The binder covers a patch of polynucleotide kinase made of an exposed β-strand, the helices beside it and neighboring loops. It is a 67-residue minibinder that lays one of its own strands alongside the target's. All structures here are models, and computation, not experiment, decides whether a mutation strengthens binding, weakens it or leaves it alone.

Target sequence: MDNFMTNLTVPPGFEDQLNNIAIDFDGVIHTFDKGWNDGTCYGEPIPGSIDAIKKLSKKYKIIIFTAKAKPNRPLVNGKTGIELVKDWLKKYEIFDCIQEITCEKPHANIYIDDRGYRFQNWNDTLREIEDLI

Starting binder: SNYPWRENMRLSVTARNEDGTVTKYEFPDARIKYEERDGELYLIVEADGKTYEFPAKDAGMRIFFPQ

Structure prediction before any mutation:
Amino acid sequence: MDNFMTNLTVPPGFEDQLNNIAIDFDGVIHTFDKGWNDGTCYGEPIPGSIDAIKKLSKKYKIIIFTAKAKPNRPLVNGKTGIELVKDWLKKYEIFDCIQEITCEKPHANIYIDDRGYRFQNWNDTLREIEDLI
Amino acid sequence: SNYPWRENMRLSVTARNEDGTVTKYEFPDARIKYEERDGELYLIVEADGKTYEFPAKDAGMRIFFPQ
């Protein structure tokens, strides 16, 4: 069976991105109803997220792409945002499914983000964008 | 505040220079800590017996796990 995703080429040294999925944390994996609140990972799993991560990790490399990974945020009880995310992932037993946590946009096949816009063409984008923001 | 060294990890740091250019550092095996200096946060990286210091406001980070 042909895999249309394997027809994409990448710059030398970026071959791993052909199997990568980048997933946002807040609002995609982790509920975020209160926003930043106390800076902790206070949310529960978004329904279906734990099972989805486990299933996807069998075939793909999972990268968490999140603003919580920025170095320039206040430490919370002496912990960085990455450490808080890591602790949460361990609490829900999916840390072993994750290959990377980053605040920089990774090279990936697809980006799963609750604020994402699936681009088709600029005419549709210009028509739609102001109703979506 | 005194923040402890974290355990060794694989990471990359993207550092914004004063001239607006960006330098990417690859650390296959390093430990990190944070220091507050005059109300600003610094990321301190120690690798191969060398110490690197990055203003956190000018740094991006990727941490890689062995699994």
């Amino acid at each position: 069976m042909d895999n249309f995703m394997t027809n994409l080429t990448v710059p030398p040294g970026f071959e791993d991105q052909l199997n990568n999925i980048a997933i946002d944390f807040d609002g995609v994996i982790h509920t975020f109803d209160k926003g930043w609140n106390d800076g902790t990972c206070y949310g529960e799993p978004i329904p279906g997220s734990i099972d989805a991560i486990k299933k996807l990790s069998k075939k793909y490399k999972i990268i968490i792409f999140t603003a919580k990974a920025k170095p320039n945020r206040p430490l919370v009880n002496g912990k960085t945002g990455i450490e808080l995310v890591k602790d949460w992932l361990k609490k829900y037993e999916i840390f072993d499914c994750i290959q990377e946590i980053t605040c920089e946009k990774p090279h990936a096949n697809i980006y799963i983000d609750d604020r994402g816009y699936r681009f088709q063409n600029w005419n549709d984008t210009l028509r739609e964008i102001e109703d979506l923001i | 505040s005194n923040y402890p060294w974290r355990e060794n990890m694989r990471l990359s740091v993207t550092a914004r220079n004063e001239d607006g250019t960006v330098t990417k550092y690859e650390f296959p095996d390093a430990r990190i800590k944070y220091e507050e200096r005059d109300g600003e946060l610094y990321l301190i990286v120690e690798a191969d017996g060398k110490t690197y210091e990055f203003p956190a406001k000018d740094a991006g980070m990727r941490i890689f796990f062995p699994q």

The binder's sixth strand, Met61 to Phe65, forms backbone hydrogen bonds with the target from Gln99 to Cys103. This stretch of the target includes acidic Glu100, while Ile82, Phe95, Ile98 and Ile101 offer a hydrophobic surface. Binder loops reach the target's Pro71, Asn72 and Glu83. Each variant is made from, and compared with, the best design so far, called the reference.

## Variant 1: R6D

The binder's Arg6 sits in a loop, forming a salt bridge with the target's Glu83 and a hydrogen bond to the backbone of Gly78. With aspartate there, predicted affinity decreases. Both interactions disappear, and a negative charge now lies near Glu83. Lost attraction and added repulsion probably both contribute.

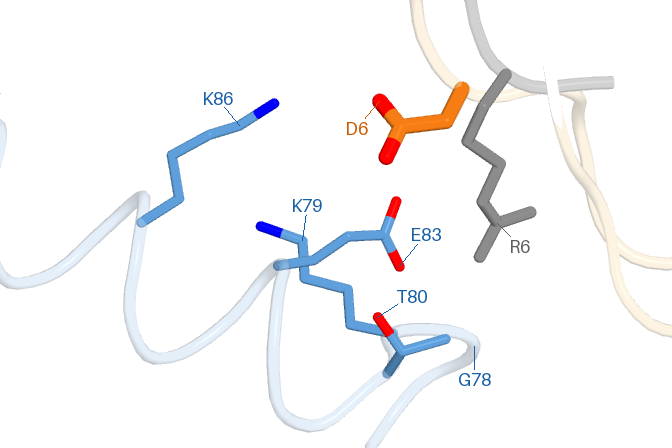
R6D near the target's Gly78 and Glu83, with the old side chain in gray, the new one in orange and target residues in blue. Throughout, dashed lines are the polar contacts of just the one model drawn; only those that persist from model to model count as bonds in the text.

## Variant 2: R6A

Alanine shortens the same arginine, the partner of Gly78 and Glu83, to a methyl group. Predicted affinity decreases sharply. The model finds no reliable placement for the binder, so there are no new contacts to read. Since alanine is neutral, losing arginine's interactions seems costly even without repulsion.

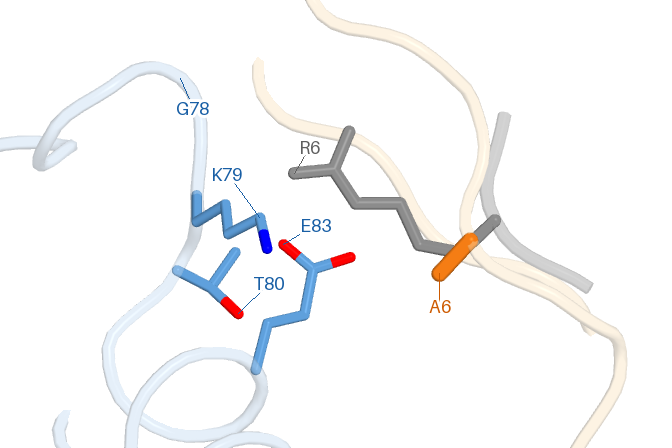
R6A beside the target's Gly78, Thr80 and Glu83.

## Variant 3: R62S

On the binder's pairing strand, Arg62 lies across the target's Glu100, Thr102 and Glu104, making a salt bridge with Glu100. Serine takes its place, and predicted affinity increases. R62S enters the reference.

Ser62 hydrogen-bonds to both Glu100 and Thr102. A short hydroxyl side chain may suit these close neighbors better than a long, flexible one that must be held still. The gain comes even though the binder's Thr14 loses its hydrogen bond to Glu104 and its Gln67 lets go of Phe95 and Asp96.

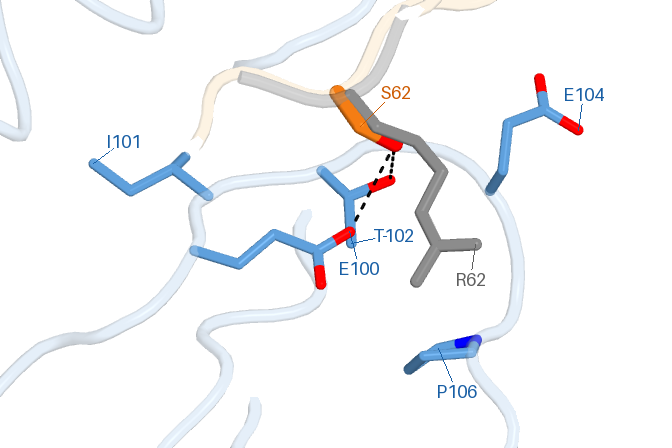
R62S across from the target's Glu100, Thr102 and Glu104.

## Variant 4: S62I

Isoleucine replaces the new serine, which hydrogen-bonds to Glu100 and Thr102. The result is a large decrease in predicted affinity, with no dependable model of the complex. Isoleucine generally suits strands, but here it would put a branched, nonpolar group against polar partners. That mismatch is a likelier cause than size alone, because the larger arginine could be accommodated.

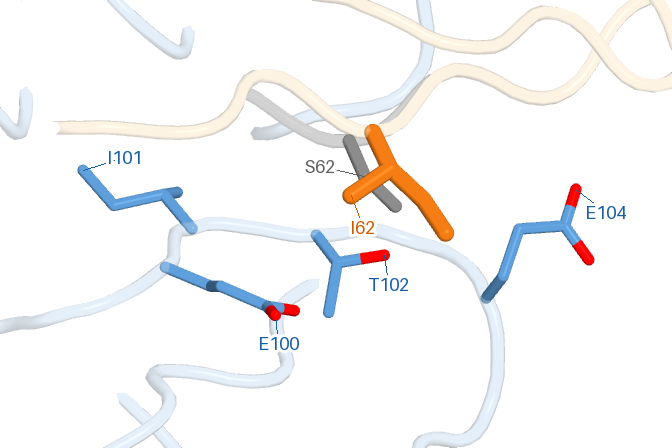
S62I with the target's Glu100 and Thr102 nearby.

## Variant 5: K57A

Lys57, in a binder loop, only grazes the target's Asn72. Trimming it to alanine leaves predicted affinity essentially unchanged, and the reference keeps lysine. Ala57 makes the same faint contact, suggesting that the lysine's length and charge add little at this edge of the interface.

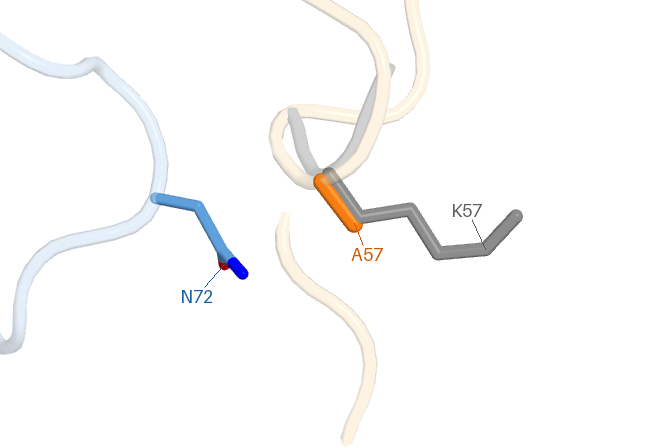
K57A next to the target's Asn72.

## Variant 6: R6Q

Glutamine offers a fairly long, uncharged side chain in place of Arg6, which links the target's Glu83 and Gly78. Predicted affinity decreases. Gln6 still touches Glu83 and hydrogen-bonds to it, but the salt bridge and the bond to Gly78 are gone. A neutral hydrogen bond appears to replace only part of what arginine supplies.

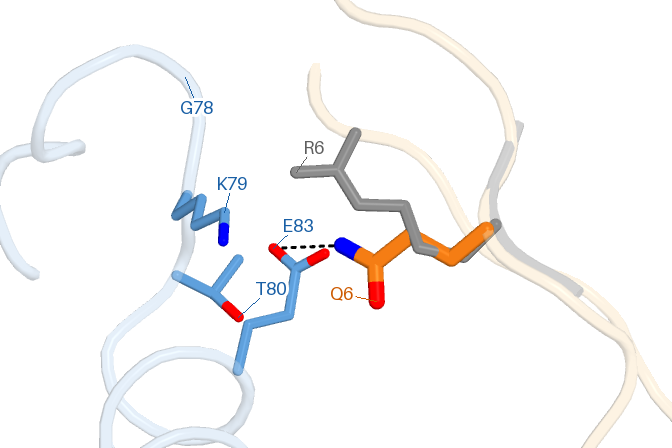
R6Q facing the target's Gly78 and Glu83.

## Variant 7: Q67E

The binder's last residue, Gln67, rests against the target's Gln99 in the current reference. Predicted affinity holds steady with glutamate, and the mutation is not kept. Glu67 just brushes Gln99, while the binder's Phe65 picks up a contact with Lys86. In this arrangement the terminal side chain seems to contribute little.

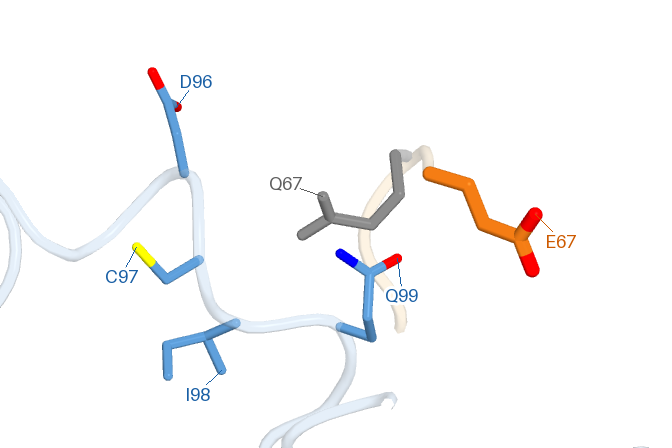
Q67E near the target's Asp96 and Gln99.

## Variant 8: F65L

Phe65, on the binder's pairing strand, contacts the target's Phe95, Gln99, Glu100 and Ile101 and shares a backbone hydrogen bond with Gln99. Changing it to leucine increases predicted affinity, so the reference now carries R62S and F65L.

Leu65 preserves the backbone bond, gives up Glu100 and reaches Ile98. Its neighbors shift too: the binder's Ile63 meets Ile101, and Gln67 regains its contact with Asp96 and its hydrogen bond to the Phe95 backbone. Leucine may fit this hydrophobic patch more easily than a rigid ring, letting the end of the strand settle.

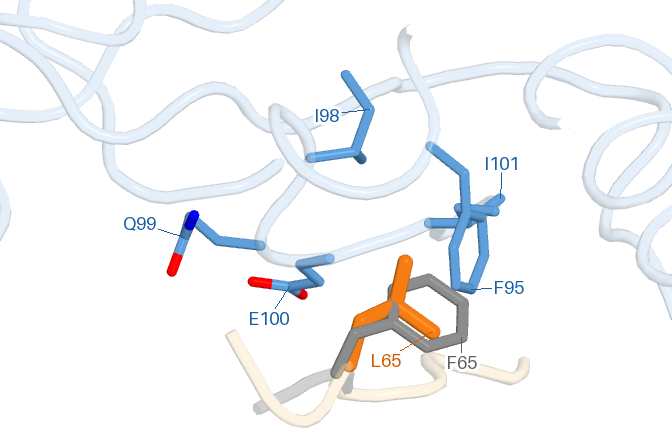
F65L among the target's Phe95, Ile98, Gln99 and Ile101.

## Variant 9: A56L

Ala56, in a binder loop, nestles against the target's Pro71 and Asn72. Leucine adds hydrophobic bulk there. Predicted affinity decreases steeply, and the binder's position becomes uncertain. If a methyl group already fills the available space, a larger side chain would push the loops apart.

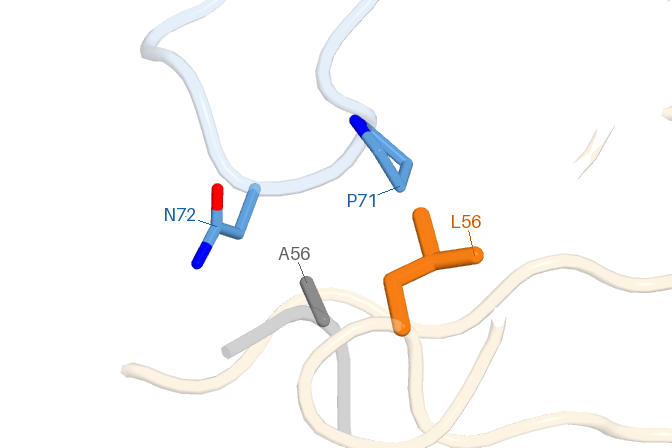
A56L opposite the target's Pro71 and Asn72.

## Variant 10: A56R

Next, long and charged arginine replaces the alanine beside Pro71 and Asn72. Again there is a large decrease in predicted affinity and no trustworthy docked structure. Leucine and arginine differ in chemistry but both far exceed alanine in size, which points to crowding. The target's nearby Lys70 and Arg73 might also repel an added positive charge.

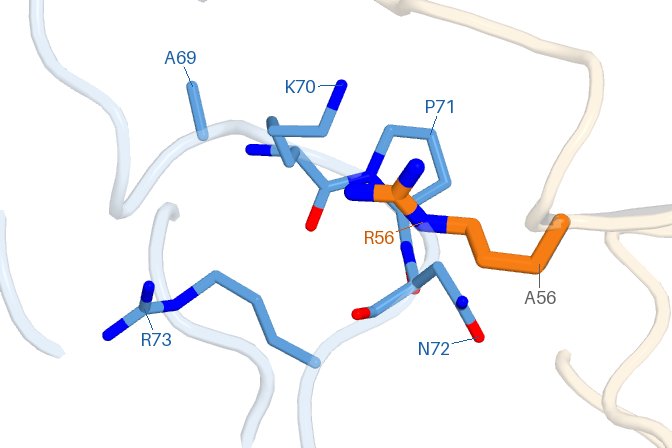
A56R, overlaid on the earlier design's pose, with the target's Ala69 through Arg73.

## Variant 11: F64G

The binder's Phe64 lies within the pairing strand, its side chain against the target's Glu100. Glycine removes that side chain entirely, and predicted affinity decreases greatly. Gly64 makes only a glancing contact with Gln99, and the binder's Gln67 loses its hydrogen bond to Phe95. Beyond the missing ring, glycine's flexibility probably loosens a strand that must stay extended to pair.

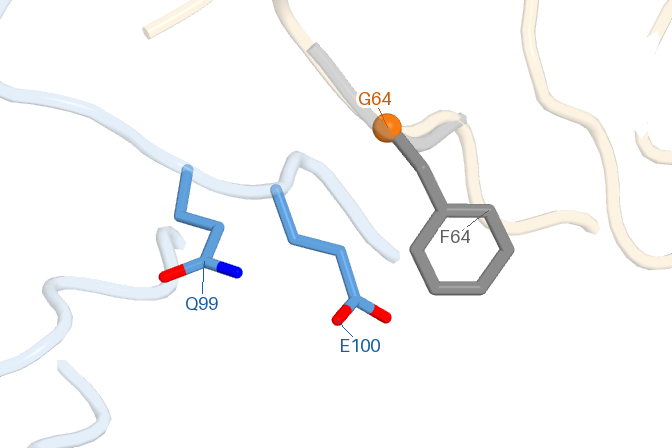
F64G alongside the target's Gln99 and Glu100.

## Variant 12: R6H

Histidine brings a polar ring to the position where Arg6 bonds with Glu83 and the Gly78 backbone. Predicted affinity decreases substantially. His6 hydrogen-bonds to Glu83, but it is shorter, usually neutral, and makes neither the salt bridge nor the Gly78 bond. Its contacts resemble glutamine's and do not explain the larger penalty, although the reference has changed between the two.

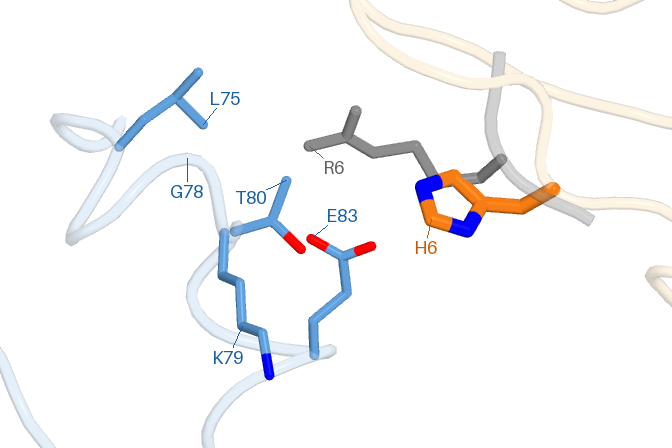
R6H near the target's Leu75, Gly78 and Glu83.

## Variant 13: R6N

Asparagine, a shorter relative of glutamine, replaces the arginine that spans Gly78 and Glu83. This brings a large decrease in predicted affinity. Asn6 hardly reaches Glu83 and forms no hydrogen bond to it, so it seems to lack both the length and the charge for this site. A new contact between the binder's Tyr3 and Gly78 does not compensate.

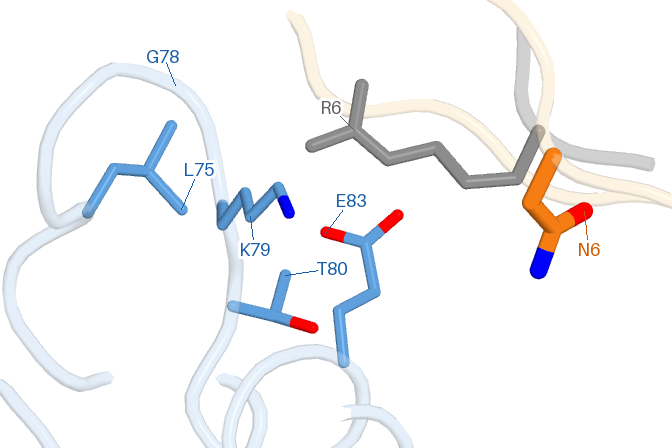
R6N with the target's Leu75, Gly78 and Glu83.

## Variant 14: F64A

Alanine removes the Phe64 ring from Glu100 while leaving a methyl group. Predicted affinity decreases, though less than with glycine. Ala64 only skims Gln99, and farther along the strand the binder's Met61 loses its backbone hydrogen bond to Thr102. Together, the two mutations suggest that the ring supports the strand's fit and that glycine's flexibility carries an extra cost.

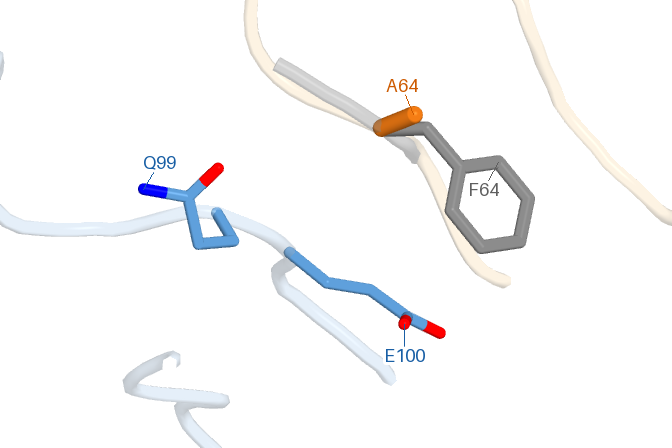
F64A by the target's Gln99 and Glu100.

## Variant 15: Q67R

In the current reference, the binder's Gln67 hydrogen-bonds to the backbone of Phe95 and Ile98, touches Asp96, and bonds to Gln99 through its own backbone. Substituting arginine decreases predicted affinity. Arg67 retains just a faint contact with Gln99 and forms no salt bridge with Asp96. Glutamine's amide probably fits these backbone groups better. The earlier, neutral Q67E started from a reference without those bonds, so it had less to lose.

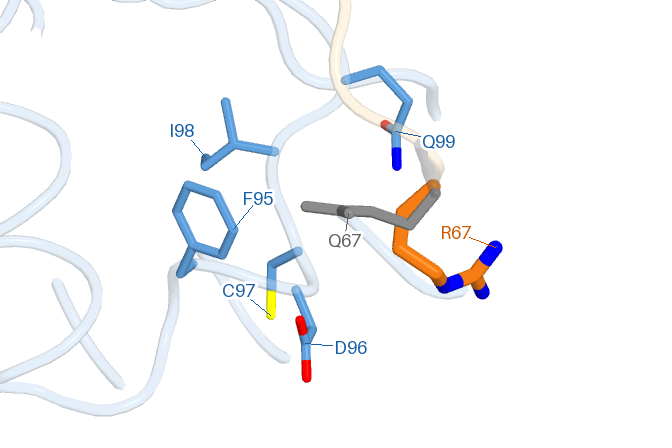
Q67R beside the target's Phe95, Asp96, Ile98 and Gln99.

## Variant 16: R6A

Alanine again replaces the arginine bound to Gly78 and Glu83, now in a binder that carries R62S and F65L. Predicted affinity decreases sharply here as well. This time the complex can be modelled, and Ala6 has no lasting contact with the target. The changes along the strand apparently cannot stand in for this loop's attachment.

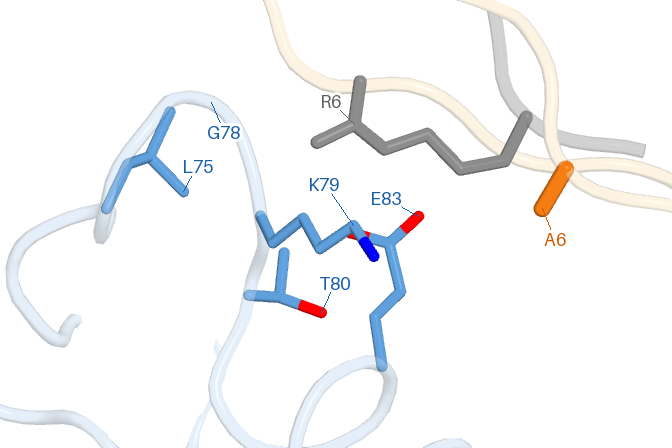
R6A near the target's Leu75, Gly78 and Glu83.

## Variant 17: I63V

Ile63, in the middle of the binder's pairing strand, touches the target's Ile82, Lys86 and Ile101 and shares a backbone hydrogen bond with Ile101. Valine is one carbon smaller. Predicted affinity increases, and I63V joins the reference.

Val63 keeps the backbone bond and the Ile82 contact, but its side chain no longer touches Lys86 or Ile101. These contacts alone do not explain the gain. Possibly valine retains isoleucine's preference for strands while fitting with less strain.

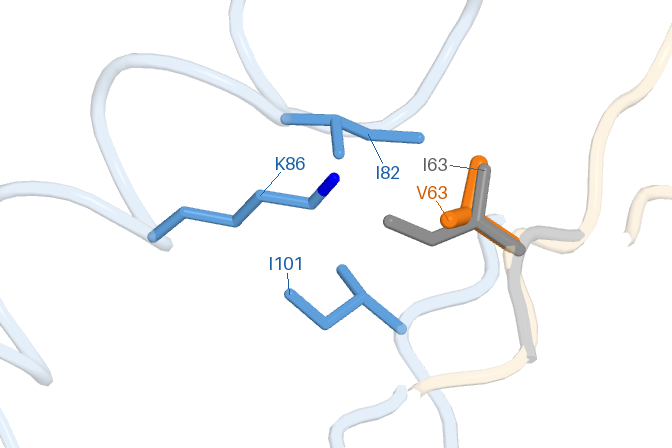
I63V among the target's Ile82, Lys86 and Ile101.

## What this target wants

The best design combines R62S, I63V and F65L. Its predicted affinity is far higher than the starting binder's, and its interface is modelled with confidence.

Final binder: SNYPWRENMRLSVTARNEDGTVTKYEFPDARIKYEERDGELYLIVEADGKTYEFPAKDAGMSVFLPQ

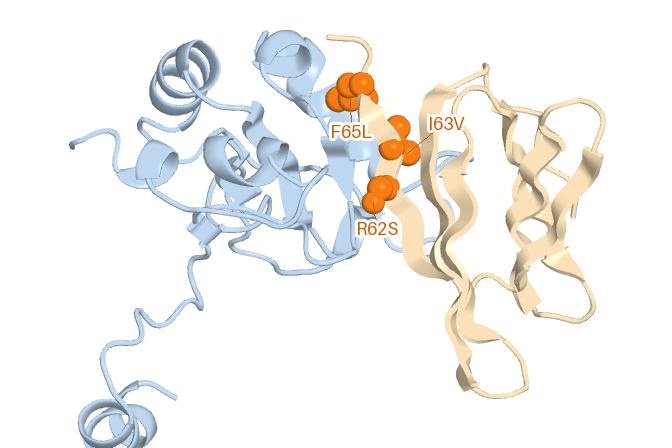
The whole final complex, with the target in pale blue, the binder in pale orange and the side chains that differ from the start as orange spheres.

The predictions favor a binder whose residues 61 to 65 pair backbone to backbone with the target's exposed strand. On one face, they favor modest hydrophobic side chains: valine at 63 against Ile82, and leucine at 65 against Phe95, Ile98 and Ile101. On the other, they favor serine at 62, hydrogen-bonding to Glu100 and Thr102, and phenylalanine at 64 against Glu100. Smaller is not always better here, and isoleucine at 62 and glycine or alanine at 64 are best avoided.

Around the strand, the predictions favor arginine at binder position 6, where it reaches both Glu83 and the Gly78 backbone, over every replacement tried. They favor keeping position 56 as small as alanine beside Pro71 and Asn72, and glutamine over arginine at 67, where it bonds to the target's backbone. Position 57 tolerates alanine. The binder's Tyr3, Tyr34 and Met61 also touch the target, but their preferences remain untested.